The target is a DUF1858 domain-containing protein from Eubacteriales: MDLKRNQITVGELLDHPGARAVFQRRFPMLMKHPMLGAARTITLEQILSVAQAYVPQKKIDETLSELRRA

The starting design is an 87-residue minibinder: NSPEQKEREEEDYIQDQLIHAFFAFWEIYLRKLREFRRAKGFGAPVSPAEKAAVAQEALKEYKEREAEIKKEEQAAARADLEEILAQ

The site combines helices and loops. It includes hydrophobic target residues such as Phe27, Met29, Met35, Ile42, Val50 and Val55, along with the rings of the target's His33 and Tyr54. The binder lays its first helix across this surface, with further contacts from its second.

All structures and outcomes here are computed predictions, untested by experiment. Each trial alters the baseline, meaning the best design so far. Residues belong to the binder unless identified as the target's.

## Trial 1

Ile14, on the first helix, rests against target Val55 and Pro56. Tyr62, on the second, touches target Val50 and hydrogen-bonds to target Tyr54. True or false: Ile14→Thr/Tyr62→Phe strengthens predicted binding.

False; predicted binding gets weaker. Thr14 only grazes target Tyr54, while Phe62 keeps its packing but lacks the hydroxyl for the hydrogen bond. Either loss could be responsible, and the starting design remains the baseline.

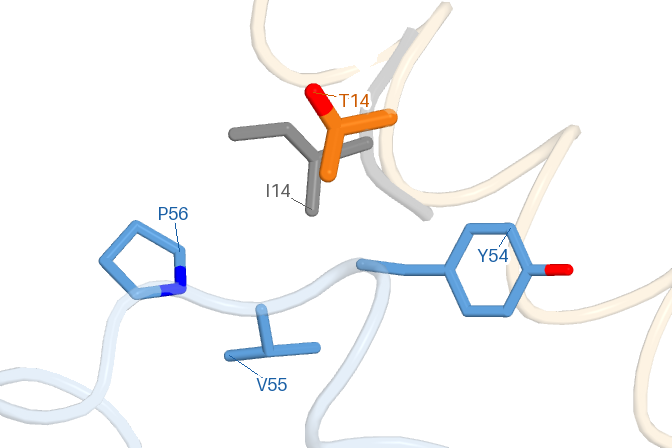
Ile14→Thr beside target Tyr54, Val55 and Pro56, with the old side chain gray, the new one orange and target residues blue. The close-ups each come from a single predicted structure, whose polar contacts are dashed; the discussion ignores those that don't recur across predictions.

## Trial 2

Gln15, on the first helix, lies along target Phe27, Pro28 and Met29, hydrogen-bonding to the backbone of the last. Tyr62 still meets target Val50 and Tyr54. Is Gln15→Trp/Tyr62→Leu a predicted improvement over the baseline?

No, it is a step backward. The variant cannot be placed reliably on the target, so its contacts offer no explanation.

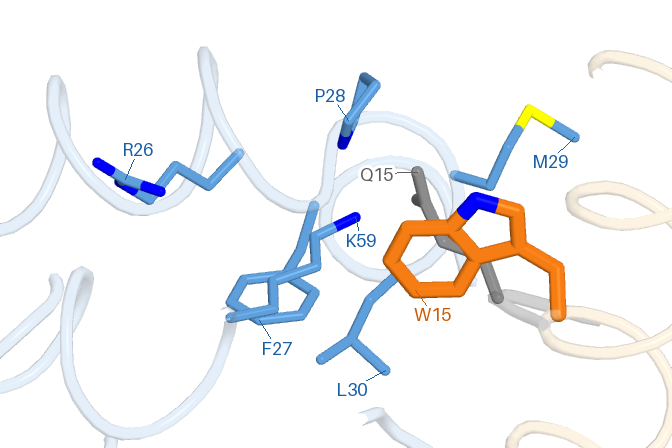
Gln15→Trp with target Phe27, Pro28 and Met29.

## Trial 3

Leu18, on the first helix, sits among target Phe27, Ala51 and Val55. Imagine a binder that differs from the baseline only by Leu18→Ile. How would its predicted affinity compare?

It is predicted to be lower. Ile18 retains target Phe27 and Val55 but loses target Ala51. Isoleucine has the same size as leucine but branches nearer the backbone, so shape probably matters here.

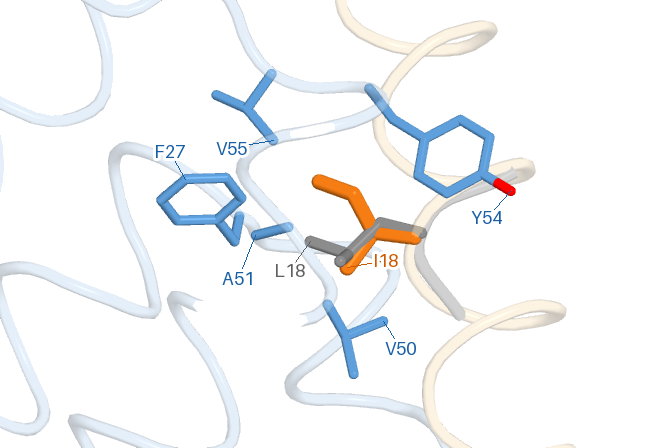
Leu18→Ile among target Phe27, Ala51 and Val55.

## Trial 4

Ile19, on the first helix, contacts target Met29, Leu30 and His33. Ala55, on the second, scarcely reaches target Gln46. What is the predicted binding outcome of Ile19→Tyr/Ala55→Leu?

A large improvement, and both replacements enter the baseline. Tyr19 lies against target Met29 and His33, with a backbone hydrogen bond to that histidine, while Leu55 reaches target Ile42. Nearby contacts rearrange: Leu18 and Phe22 gain target Leu30, while Phe23, Phe25 and Trp26 change partners. The larger side chains plausibly fill the interface better, though their contributions cannot be separated.

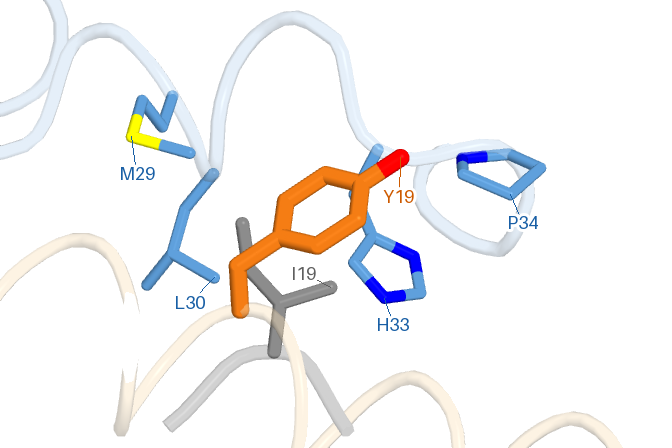
Ile19→Tyr with target Met29, Leu30 and His33.

## Trial 5

On the first helix, Phe22 now touches target Leu30, His33, Met35, Ile47 and Val50, and Trp26 covers target His33, Pro34, Met35 and Ala38. Does Phe22→Trp/Trp26→Ser weaken or strengthen modelled binding?

It weakens it greatly. Trp22 hydrogen-bonds to target His33 and reaches target Leu36 and Ala39, but leaves target Ile47 and Val50. Ser26 keeps only target Met35, and the backbone hydrogen bonds of Tyr19 and Phe23 disappear. A larger ring at one position apparently cannot replace a ring removed from the other.

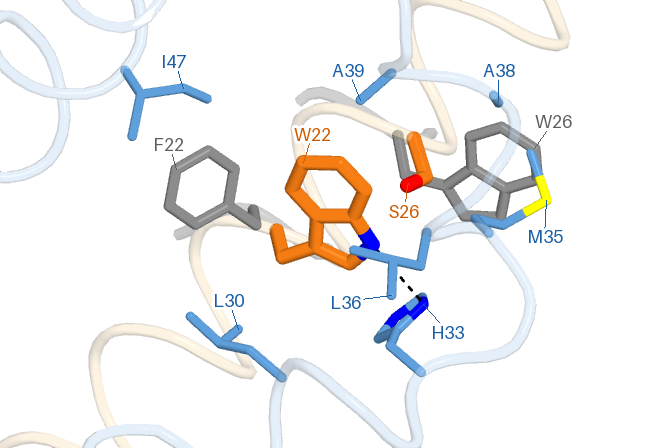
Phe22→Trp/Trp26→Ser with target His33, Met35, Ala38 and Ile47.

## Trial 6

In this baseline, Gln15 touches target Phe27 and Met29 and hydrogen-bonds to the backbone of target Arg26. Trp26 covers the target's His33 loop and Ala38. True or false: Gln15→Asn/Trp26→Glu strengthens computed binding.

False; computed binding weakens. Asn15 only brushes target Phe27, and Glu26 keeps just target His33 and Met35. The shorter amide probably cannot reach the target backbone, while a carboxylate is a poor substitute for a broad ring. Either may contribute.

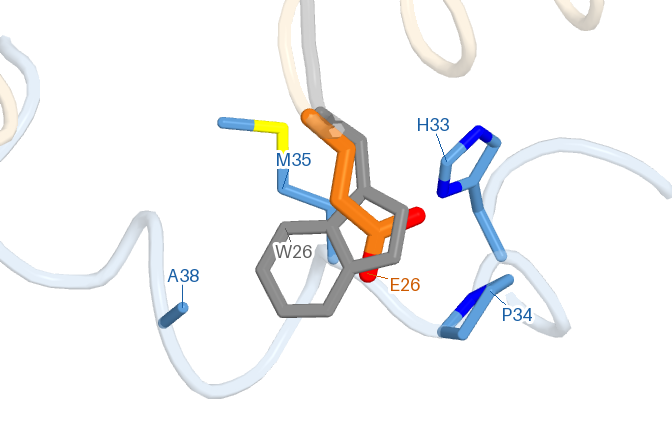
Trp26→Glu with target His33, Pro34, Met35 and Ala38.

## Trial 7

On the second helix, Leu59 touches target Gln46, and Tyr62 touches target Val50, now without its hydrogen bond. Is Leu59→Phe/Tyr62→Met expected to bind better than the baseline?

No, it is on par, and neither replacement is kept. Phe59 and Met62 retain the same partners, suggesting that these positions accept more than one sizeable hydrophobic shape.

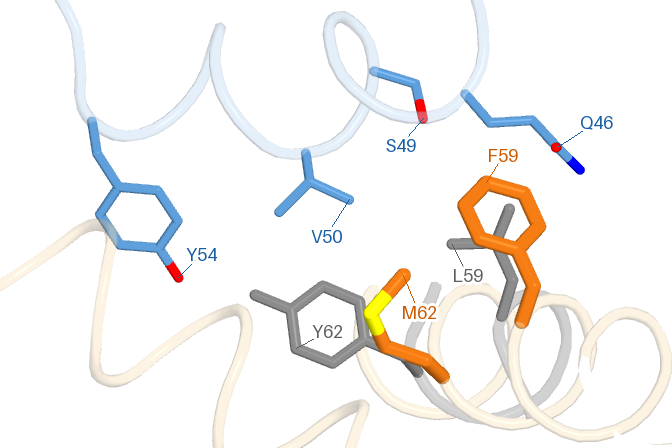
Leu59→Phe/Tyr62→Met with target Gln46, Ser49, Val50 and Tyr54.

## Trial 8

Phe23, on the first helix, leans on target His33 and Pro34 and has a backbone hydrogen bond to the histidine. Imagine the baseline with only Phe23→Ser changed. How would its modelled affinity compare?

Modelled affinity is lower. Ser23 hydrogen-bonds to target His33, but the ring's packing is gone. Phe22 trades target Val50 for target Leu36, Ala39 and Ile42, Leu18 loses target Val55, and Tyr19 loses its backbone hydrogen bond. The losses seem to outweigh the gains.

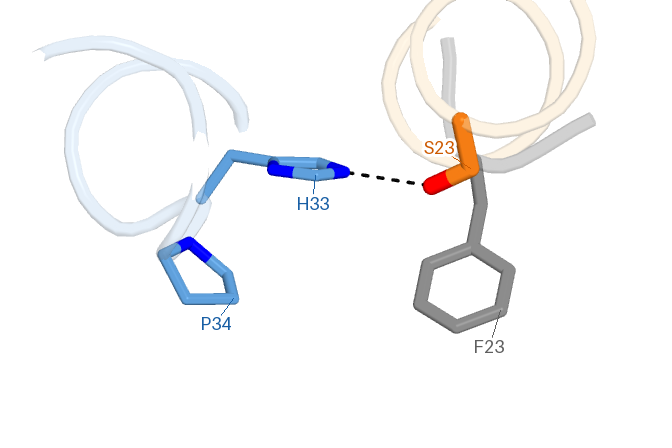
Phe23→Ser beside target His33 and Pro34.

## Trial 9

Trp26 spans target His33, Pro34, Met35 and Ala38, whereas Ser47, in a binder loop, makes no lasting contact. What is the computed outcome of Trp26→Glu/Ser47→Thr?

A reduction in predicted binding. Thr47 also has no steady partner, and Glu26 again gives up target Pro34 and Ala38. Phe22 loses target Met35, and Phe23 loses target Pro34. Together with trial 6, this points to the missing tryptophan, although that replacement is not tested alone.

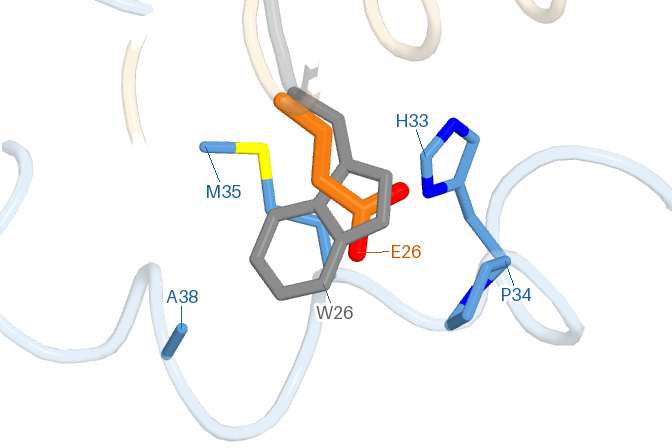
Trp26→Glu beside target His33, Pro34, Met35 and Ala38.

## Trial 10

Phe25, on the first helix, contacts target Met35. Does Phe25→Leu weaken or strengthen predicted binding?

Neither; the prediction holds steady, and Phe25 stays. Leu25 touches the same methionine, so this contact appears not to need an aromatic ring.

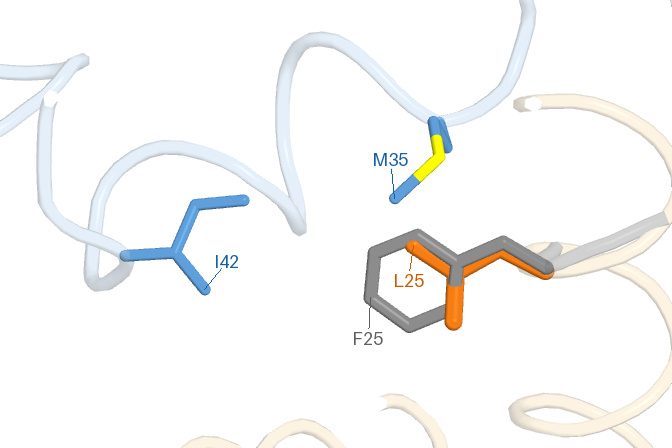
Phe25→Leu with target Met35 and Ile42.

## Trial 11

Glu11, on the first helix, forms a salt bridge with target Lys59, and Tyr19 rests against target Met29 and His33. True or false: Glu11→Ser/Tyr19→Arg strengthens modelled binding.

False; modelled binding gets much weaker. Ser11 offers the lysine a hydrogen bond in place of an opposite charge, and Arg19 hardly meets either of the tyrosine's partners. Lost charge pairing and lost ring packing are both plausible causes.

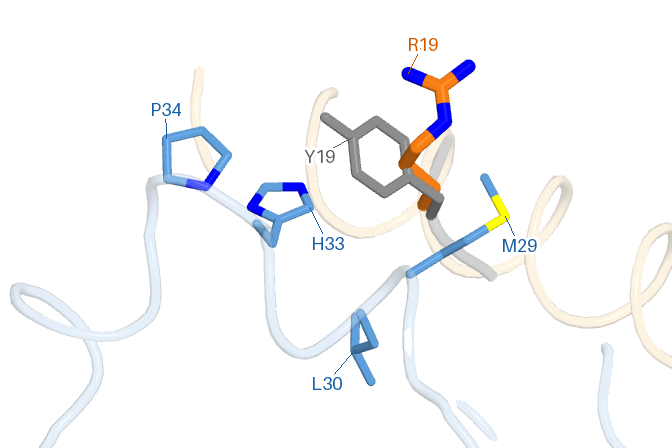
Tyr19→Arg with target Met29 and His33.

## Trial 12

Tyr19 engages target Met29 and His33, while Leu55 sits against target Ile42. Is Tyr19→Ser/Leu55→Tyr a predicted improvement over the baseline?

No, it is a large step backward. No dependable bound arrangement emerges. Serine might leave a gap and tyrosine might crowd the leucine's space, but there are no contacts to confirm either idea.

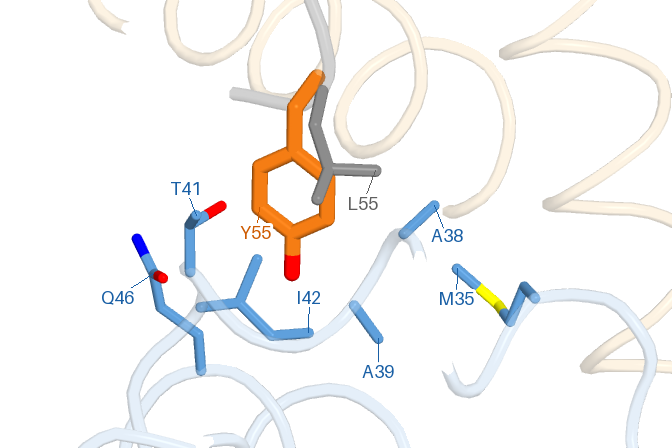
Leu55→Tyr near target Thr41, Ile42 and Gln46, with the variant laid onto the baseline's pose.

## Trial 13

On the second helix, Ala52 touches target Thr41, and Glu73 has no consistent target partner. Imagine a binder differing only by Ala52→Gly/Glu73→Phe. How would its computed affinity compare?

Computed affinity is roughly unchanged, and the baseline stands. Gly52 only skims the threonine, and Phe73 finds no stable contact. The alanine's methyl group probably contributes little, unless the two effects cancel.

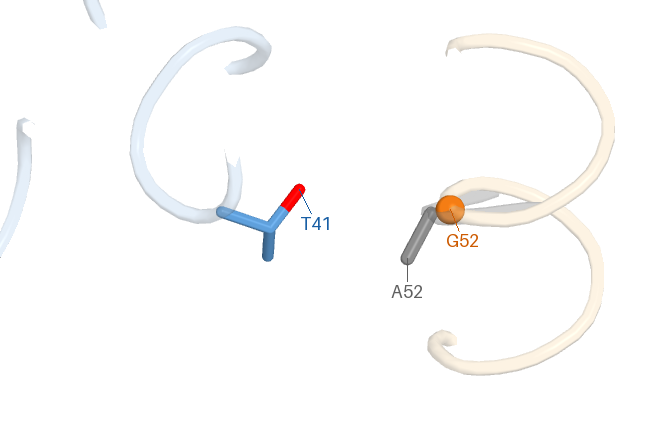
Ala52→Gly beside target Thr41.

## Trial 14

Trp26 covers the target's His33 loop and Ala38. Lys63, on the second helix, hydrogen-bonds to the backbone of target Ser49. What is the predicted binding outcome of Trp26→Val/Lys63→Gln?

A large reduction. Val26 reaches only target Met35, and Gln63 loses the hydrogen bond. Neighbours pick up some contacts, but Phe22 loses target Met35 and Val50, and Tyr19 loses its backbone hydrogen bond. This fits a need for a broad side chain at position 26, though losing the lysine may also matter.

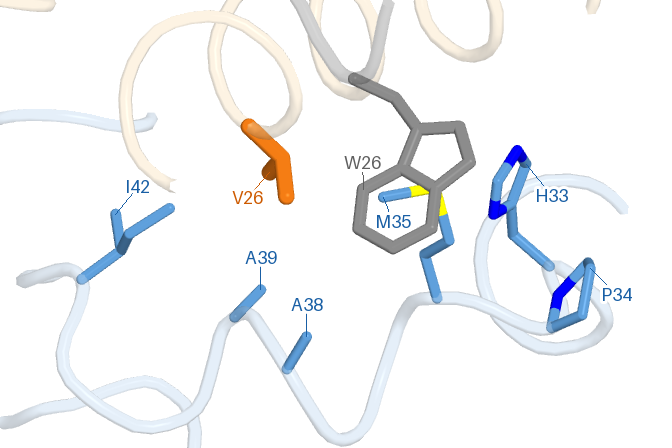
Trp26→Val with target His33, Pro34, Met35 and Ala38.

## Trial 15

On the first helix, Ile14 meets target Val55 and Pro56, and Ala21 meets target Tyr54. Does Ile14→Phe/Ala21→Met weaken or strengthen computed binding?

It weakens it sharply. Both positions keep their partners, and Phe14 even adds target Lys59, so the contacts do not explain the result. Excess bulk in a close-fitting region is one possibility.

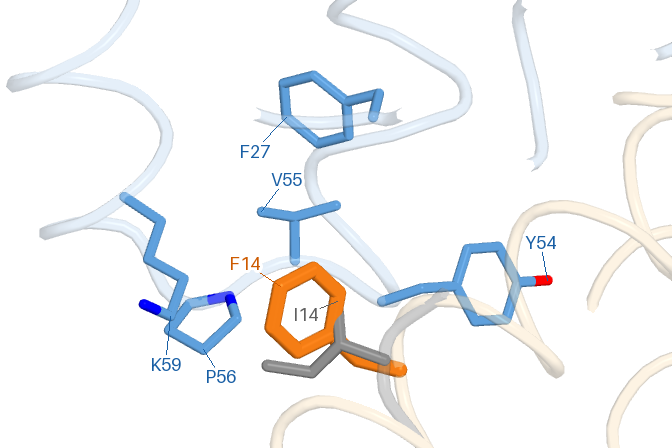
Ile14→Phe with target Val55, Pro56 and Lys59.

## Trial 16

Phe23 lies against target His33 and Pro34, while Glu73 has no steady hold on the target. True or false: Phe23→Ser/Glu73→Val strengthens predicted binding.

True, predicted binding improves, and both replacements join the baseline. Ser23 hydrogen-bonds to target His33, with much the same nearby shifts as in trial 8, and Val73 settles against target Tyr54. Since Phe23→Ser alone does worse on the same baseline, the gain traces to Val73. Its compact hydrophobic side chain seems to fit beside the target's ring in a way that glutamate and phenylalanine do not.

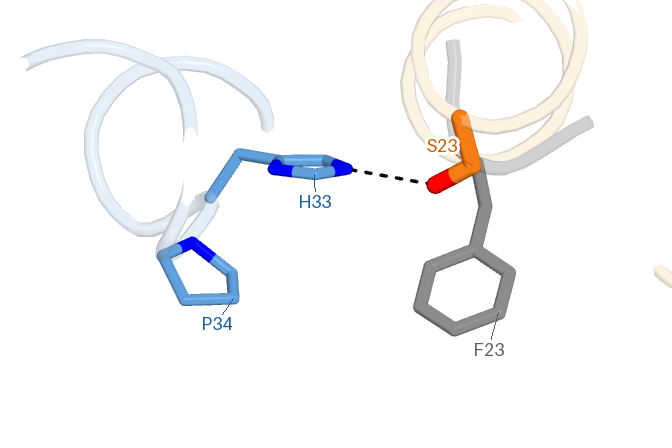
Phe23→Ser with target His33 and Pro34.

## Trial 17

Asp16, on the first helix, makes only glancing contact with target Met29. Is Asp16→Leu expected to bind better than the baseline?

Yes, it is a predicted improvement and is carried forward. Leu16 now nestles against target Met29, Asp12 also reaches that residue, and Leu18 regains target Val55. A hydrocarbon side chain probably suits the nonpolar methionine better than a carboxylate, which is costly to remove from water.

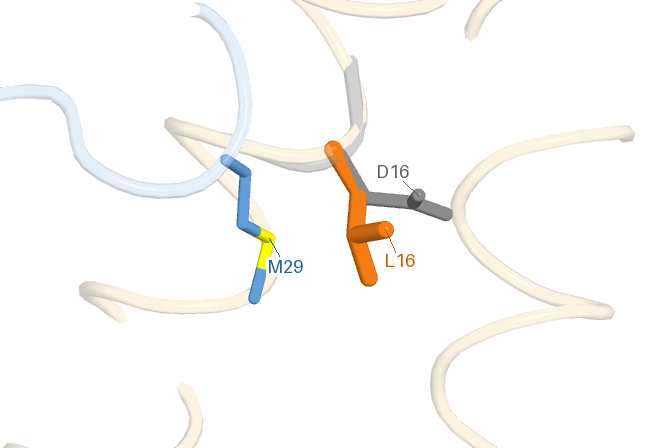
Asp16→Leu beside target Met29.

## Trial 18

Tyr19 now rests on target His33, and Val73 on target Tyr54. Imagine a version that differs only by Tyr19→Phe/Val73→Ala. How would its predicted affinity compare?

It is predicted to be lower, so neither replacement is kept. Phe19 touches target His33 and Pro34, while Ala73 scarcely reaches target Tyr54. Tyr62 regains its hydrogen bond, but Phe22 gives up target His33, Leu36 and Ala39 for target Val50. Reduced packing at position 73 would agree with trial 16, though removing the hydroxyl at position 19 may contribute.

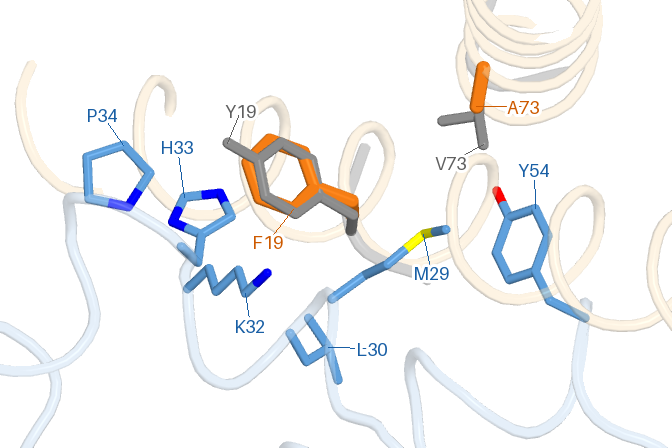
Tyr19→Phe/Val73→Ala with target His33, Pro34 and Tyr54.

## What the target wants

The best design comes from trial 17. It carries Asp16→Leu/Ile19→Tyr/Phe23→Ser/Ala55→Leu/Glu73→Val, has a confidently modelled interface, and is predicted to bind far better than the start.

Its sequence is: NSPEQKEREEEDYIQLQLYHAFSAFWEIYLRKLREFRRAKGFGAPVSPAEKAAVLQEALKEYKEREAEIKKEVQAAARADLEEILAQ

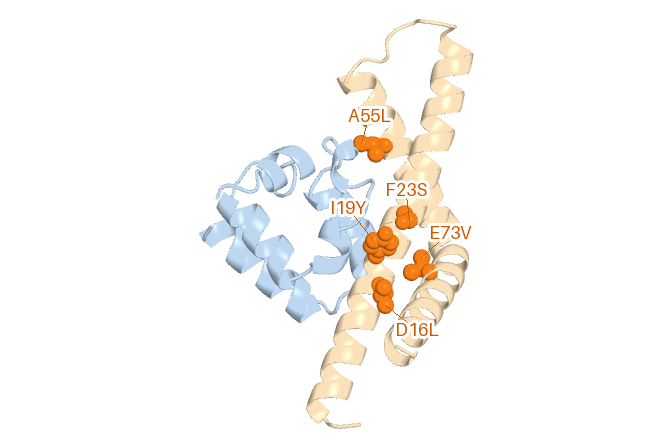
The final complex, with the target pale blue, the binder pale orange and side chains that differ from the start as orange spheres.

The predictions favor a largely hydrophobic face on the first helix. Ile14 and Leu18 fit around target Val55, Leu16 covers target Met29, and Tyr19 sets a ring against target His33. Phe22 and Trp26 supply broad aromatic surfaces around target Met35, Ala39 and Ile42. On the second helix, the favored additions are aliphatic: Leu55 against target Thr41 and Ile42, and Val73 against target Tyr54.

The favored design also keeps polar side chains where they have partners. Glu11 pairs with target Lys59, while Gln15, Lys63 and Lys70 reach the target backbone. Ser23 hydrogen-bonds to target His33 but is no gain by itself. Positions 25, 59 and 62 appear to tolerate some other hydrophobic residues.

The predictions argue against moving the branch at position 18. With less certainty, because the replacements come in pairs, they also disfavor shrinking Trp26, placing serine or arginine at position 19, shortening Gln15, and enlarging positions 14 and 21 together. What they favor throughout is a side chain whose size and shape match its patch of the target.